Side-chain swaps in a minibinder against a MarR family regulator

The surface this binder covers on its target, a MarR family transcriptional regulator from Rhodobacterales, is built mostly from helices, with leucines, valines and aromatic rings lying among charged residues. The binder has 63 residues and meets this surface with two helices. None of these designs has been made or assayed, so structures and binding outcomes alike are computed.

Target sequence: MLHDAARLLKADFERRARGYGLTLLQWRVLRQLAFSETGLRQTEIARRVESSPMTVSDVLDRLEGFGLVQREVDPDDSRAKRARITAKAEALLHEVKGIVAEAYDQALAGIDPAEREVLERCLQQIVANLETTDEDGKEDER

Starting binder sequence: SEGRRNLREAKSFFEAARIYWDREGGPGSENAREFLMLAVFFTLFALSALIEEAEEAARRRRQ

Each mutant is built on the best design so far and compared with it. Swaps always refer to binder residues.

1. Phe13His+Phe45Gly replaces two aromatic rings: Phe13, on helix 1, rests against the target's Arg28, and Phe45, on helix 2, against its Leu9 and Lys10. Predicted binding is reduced, and the starting design stays. The mutant cannot be placed reliably on the target. Glycine removes a large nonpolar surface and tends to loosen helices, a plausible cause, though the histidine may contribute.

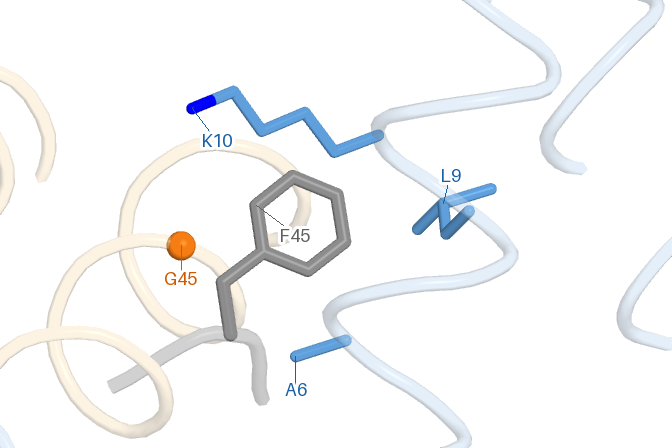
Phe45Gly beside target Ala6, Leu9 and Lys10, with the old side chain gray, the new one orange and target residues blue. Only one of the repeated predictions is pictured each time, with dashes for its possible hydrogen bonds; a bond that most other predictions lack is treated as absent in the text.

2. In Arg4Tyr+Met37Phe+Ser48Asn, the outgoing arginine on helix 1 only grazes the target's tail. On helix 2, Met37 lies against target Val100 and Tyr104, and Ser48 hydrogen-bonds to target His3. The mutant is expected to be a weaker binder and is dropped. Its bound position is uncertain. A rigid ring may fit poorly where flexible methionine adapts, but the three effects cannot be separated.

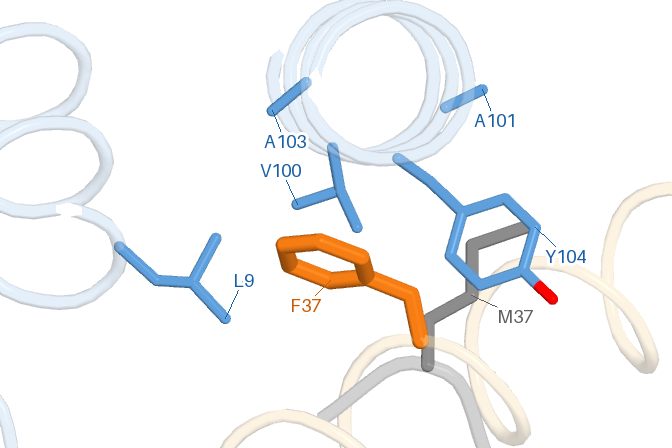
Met37Phe among target Val100, Ala101, Ala103 and Tyr104.

3. Leu7Ala+Tyr20Arg alters helix 1, where Leu7 sits against target Val127, Leu130 and Glu131, and Tyr20 hydrogen-bonds to target Gln32. The pair is predicted to weaken binding greatly and is not kept. No dependable complex emerges. Alanine is probably too short to cover the leucine's patch, and the new positive charge could add to the cost.

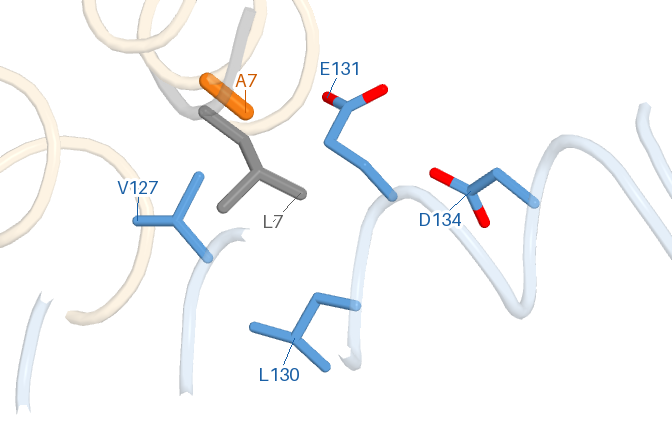
Leu7Ala, laid onto the earlier design's pose, near target Val127, Leu130 and Glu131.

4. Arg8Asn+Val40Trp+Glu52Thr changes Val40, which nestles among target Tyr104, Glu120 and Leu123 from helix 2. The binder's Arg8 and Glu52 merely brush target Glu131 and His3, respectively. Predicted binding is sharply reduced, so the start remains the best design so far. With no trustworthy model of the new contacts, the likeliest inference is that tryptophan overfills the valine's space.

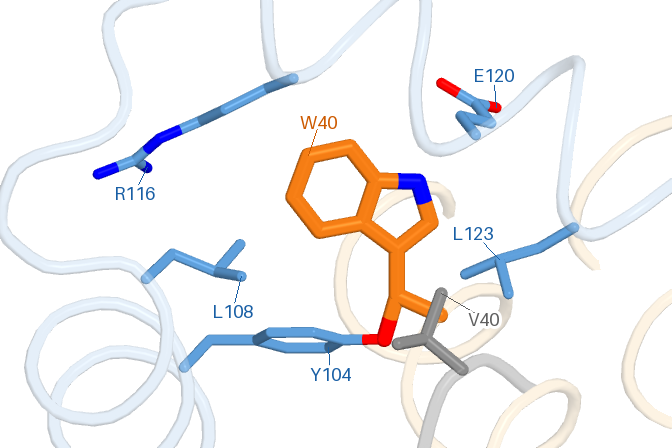
Val40Trp with target Tyr104, Leu108, Glu120 and Leu123.

5. Ala16Gln+Tyr20Leu changes neighboring turns of helix 1. Ala16 has no consistent partner, while Tyr20 has its hydrogen bond to target Gln32. Predicted binding is improved, and both swaps are carried forward. Gln16 now reaches the target's Phe35, Leu20 makes no lasting contact, and the binder's Ser48 settles against target His3. The new packing may outweigh both the lost bond and a closer approach of binder Arg5 to the like-charged target Arg28.

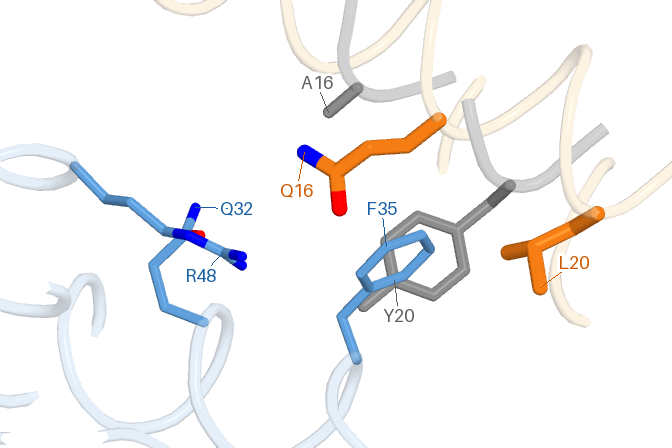
Ala16Gln+Tyr20Leu near target Gln32, Phe35 and Arg48.

6. Asn31Tyr+Val40Trp puts two aromatic residues on helix 2. In the current design, Asn31 hydrogen-bonds to target Lys97, and Val40 still meets target Tyr104, Glu120 and Leu123. This is expected to be a much weaker binder and is set aside. No convincing bound arrangement is found. Tryptophan at 40 is common to two large losses, which supports the crowding explanation, although it is not tested alone.

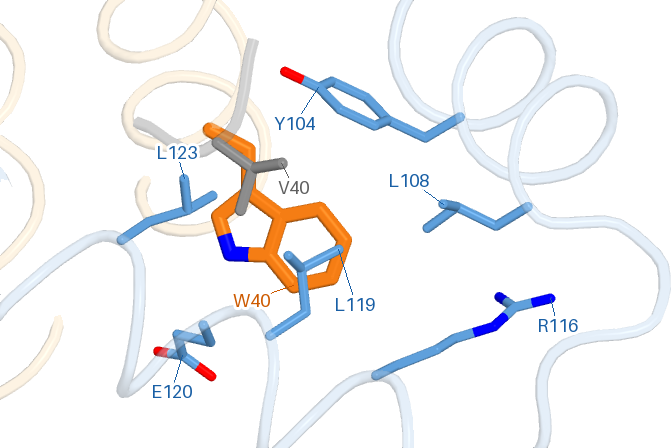
Val40Trp amid target Tyr104, Leu119, Glu120 and Leu123.

7. Arg4Thr+Phe41Ala involves one residue from each helix. Arg4 now hydrogen-bonds to the backbone of target Leu130, and Phe41 fits among target Leu9, Ala103 and Tyr104. The swaps are predicted to diminish binding severely, and neither is retained. The binder's placement becomes unreliable. Cutting a ring down to a methyl group probably leaves a nonpolar hollow unfilled, and losing the arginine's bond may also matter.

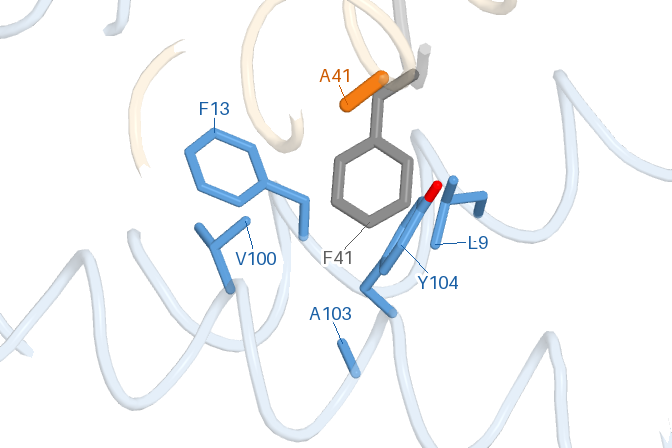
Phe41Ala facing target Leu9, Phe13, Val100, Ala103 and Tyr104.

8. Phe14Ser+Leu44Met+Glu52Asp replaces the helix 1 ring that leans on target Leu123 and Gln124. On helix 2, Leu44 lightly touches target Leu2, Ala6, Leu9 and Leu123, and Glu52 has no regular contact. Predicted binding is greatly reduced, and the mutant is discarded. Its contacts cannot be read with confidence. Serine is the main suspect, since it gives up the ring's broad surface while the other swaps are chemically mild.

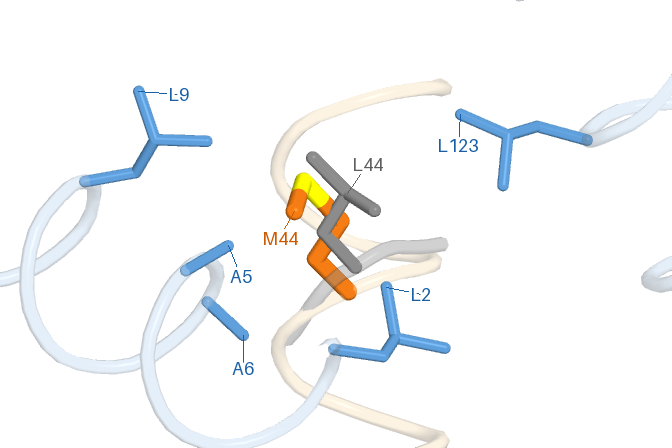
Leu44Met next to target Leu2, Ala6, Leu9 and Leu123.

9. Glu34His is a single swap on helix 2, where the glutamate lies along target Lys97. It is predicted to strengthen binding and joins the best design so far. His34 keeps the Lys97 contact and adds target Val100, while the binder's Phe42 comes to rest on target Phe13. Here the credit belongs to one swap. A largely neutral ring probably suits the nonpolar valine better than a carboxylate, which prefers to stay hydrated.

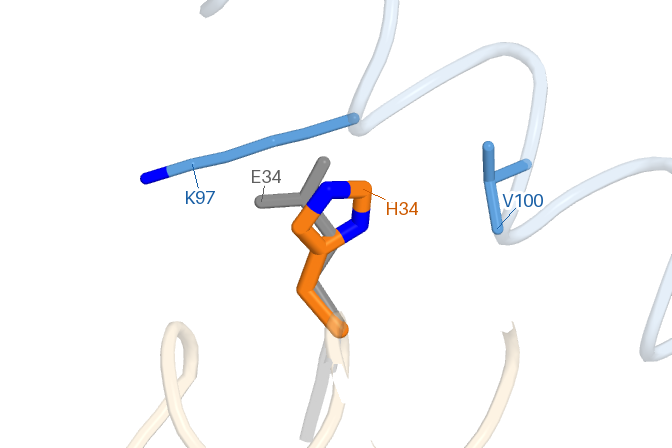
Glu34His alongside target Lys97 and Val100.

10. Phe14Gln exchanges a helix 1 ring, now touching target Leu123, Gln124 and Val127, for an amide. The swap is predicted to weaken binding, so phenylalanine stays. Gln14 still reaches Gln124 and Val127 but loses Leu123, and binder Val40 parts from target Glu120. Gains elsewhere, including a salt bridge from binder Lys11 to target Glu131, apparently do not compensate. Covering Leu123 with a ring seems to matter.

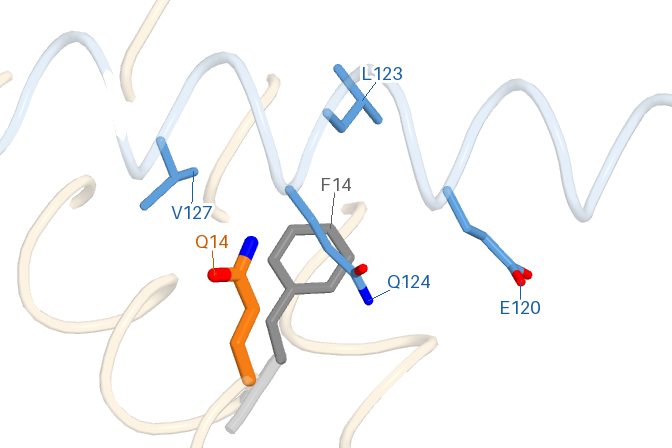
Phe14Gln against target Glu120, Leu123, Gln124 and Val127.

11. Leu7Lys+Gln16Ile+Phe35Leu spans both helices. Leu7 covers target Val127, Leu130 and Glu131, and Gln16 touches target Phe35. The binder's own Phe35 meets that same ring and target Arg31. The result is expected to be a far weaker binder and is left behind. No reliable complex is modelled. Putting a charge against valine and leucine is a likely cost, consistent with mutant 3, though neither mutant isolates position 7.

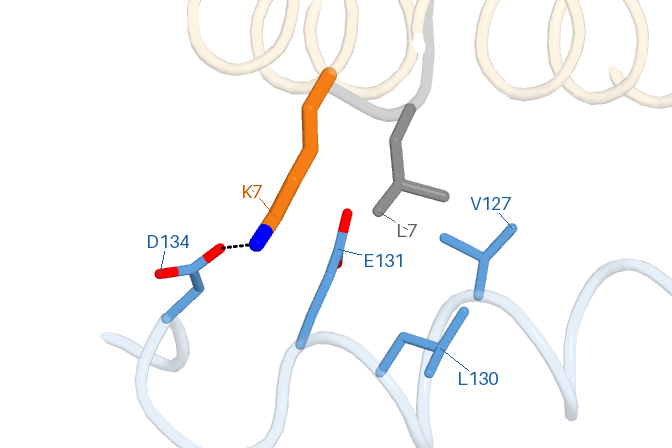
Leu7Lys by target Val127, Leu130, Glu131 and Asp134.

12. Phe35His changes only the helix 2 ring that contacts target Arg31 and Phe35. Predicted binding is essentially unchanged, and the swap is not adopted. His35 only skims those two residues, and binder Phe42 loses its contact with target Phe13. The thinner interface does not explain the even result, unless these contacts contribute little.

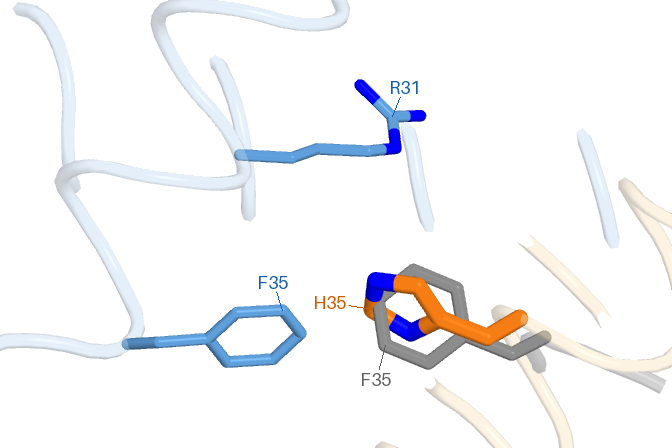
The binder's Phe35His opposite target Arg31 and Phe35.

13. Asn31Glu places a negative charge on helix 2, where asparagine hydrogen-bonds to target Lys97. The mutant is expected to bind about as well as before, so Asn31 remains. Glu31 turns the hydrogen bond into a salt bridge. Charge pairs often repay little more than the cost of shedding their water, which may be the case here.

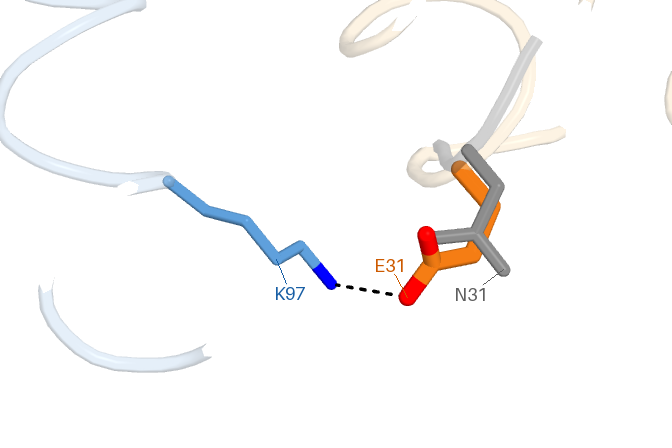
Asn31Glu and target Lys97.

14. Phe13Leu+Phe14Tyr+Phe35Tyr replaces three binder phenylalanines. The first now rests on target Arg31, the second on target Leu123, Gln124 and Val127, and the third on target Arg31 and Phe35. Together the swaps are predicted to boost binding, and all are kept. Leu13 holds the Arg31 contact. Tyr14 still covers Leu123 and Gln124 and hydrogen-bonds to the target backbone at Glu120 and Gln124, while Tyr35 stays on target Phe35 and bonds to the backbone of Arg31. Elsewhere, binder Lys11, Gln16 and Ile19 gain contacts with target Glu135, Gln32 and Phe35, respectively. Tyrosine plausibly helps by adding a polar anchor to a ring that already fits, but no single swap can claim the gain.

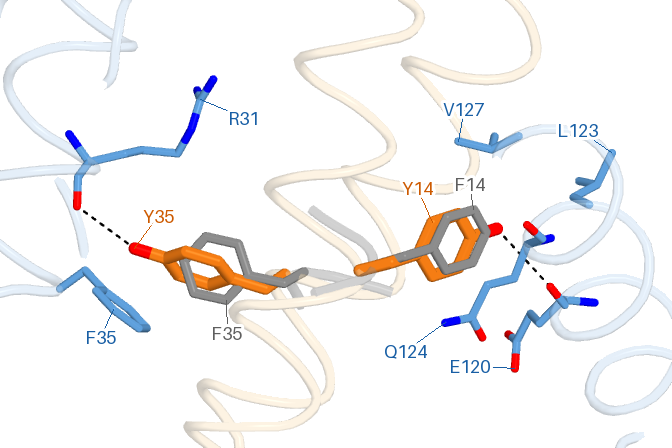
Phe14Tyr+Phe35Tyr with target Arg31, Phe35, Glu120, Leu123 and Gln124.

15. Tyr14Phe+Gln16Phe+Val40Thr changes the tyrosine bonded to the backbone of target Glu120 and Gln124, the glutamine engaging target Gln32 and Phe35, and the valine among target Tyr104, Glu120 and Leu123. Predicted binding is reduced, and the best design so far stands. Both phenylalanines keep nonpolar contacts but cannot make the hydrogen bonds, and Thr40 no longer touches Glu120. Binder Arg23 and Tyr35 also lose their bonds to the target backbone. The missing bonds are a likely cause, perhaps along with threonine's polarity.

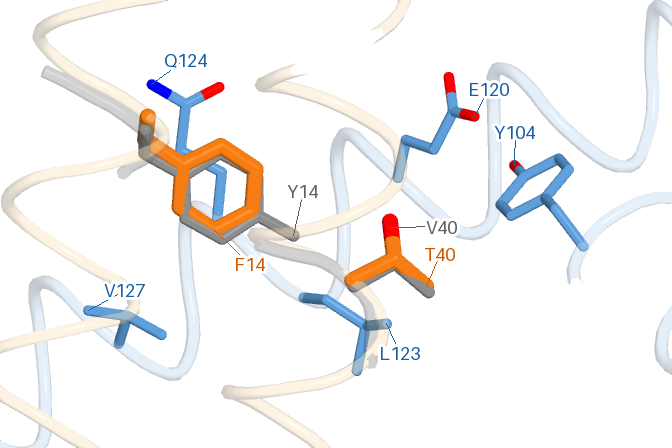
Tyr14Phe+Val40Thr near target Tyr104, Glu120, Leu123 and Gln124.

16. In Leu7Ile+Arg8Lys+Arg33His, the leucine covers target Val127, Leu130 and Glu131. Its neighbor Arg8 forms a salt bridge with target Glu50 and a backbone hydrogen bond to Glu131, and Arg33, on helix 2, pairs with target Glu120. The combination is predicted to diminish binding and is not carried forward. Ile7 keeps the leucine's partners, but Lys8 hardly reaches Glu50 and His33 has no stable contact. Binder Lys11 leaves target Val127 and trades Glu135 for Glu131. Losing the two arginine salt bridges probably explains much of the decline.

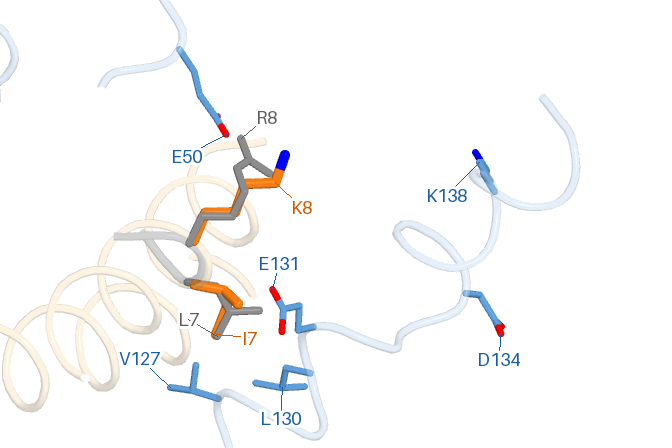
Leu7Ile+Arg8Lys beside target Glu50, Val127, Leu130 and Glu131.

The best design overall is mutant 14, which carries Phe13Leu+Phe14Tyr+Ala16Gln+Tyr20Leu+Glu34His+Phe35Tyr and is expected to be a much stronger binder than the start.

Final binder sequence: SEGRRNLREAKSLYEQARILWDREGGPGSENARHYLMLAVFFTLFALSALIEEAEEAARRRRQ

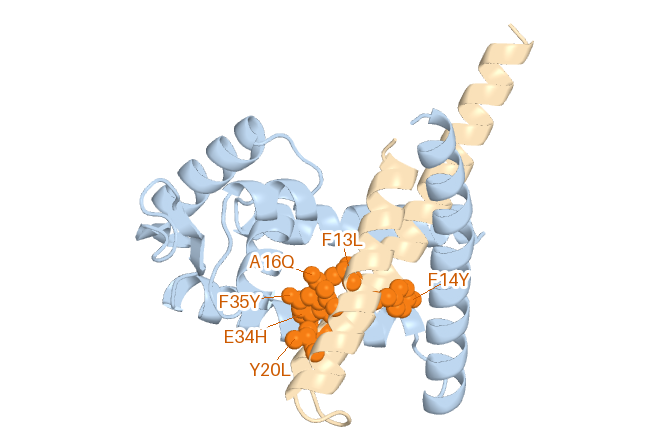
The whole final complex, with the target pale blue, the binder pale orange and side chains that differ from the start as orange spheres.

The predictions favor a closely fitted nonpolar core. On helix 1, that means an aliphatic side chain such as Leu7 over target Val127 and Leu130, and an aromatic ring at 14 over target Leu123. On helix 2, it means flexible Met37 and compact Val40 against target Tyr104, with Phe41 and Phe45 around target Leu9. Much of this is inferred from combined swaps.

Around that core, the models favor side chains that combine packing with some polarity: histidine at 34 beside target Lys97 and Val100, tyrosines at 14 and 35 reaching the target backbone, and glutamine at 16 by target Gln32 and Phe35. Arginines at 8 and 33 appear worth keeping opposite target Glu50 and Glu120, whereas a salt bridge from position 31 brings no predicted gain. The computed results argue against tryptophan at 40, very small residues at 41 and 45, alanine or lysine at 7, and giving up the ring at 14.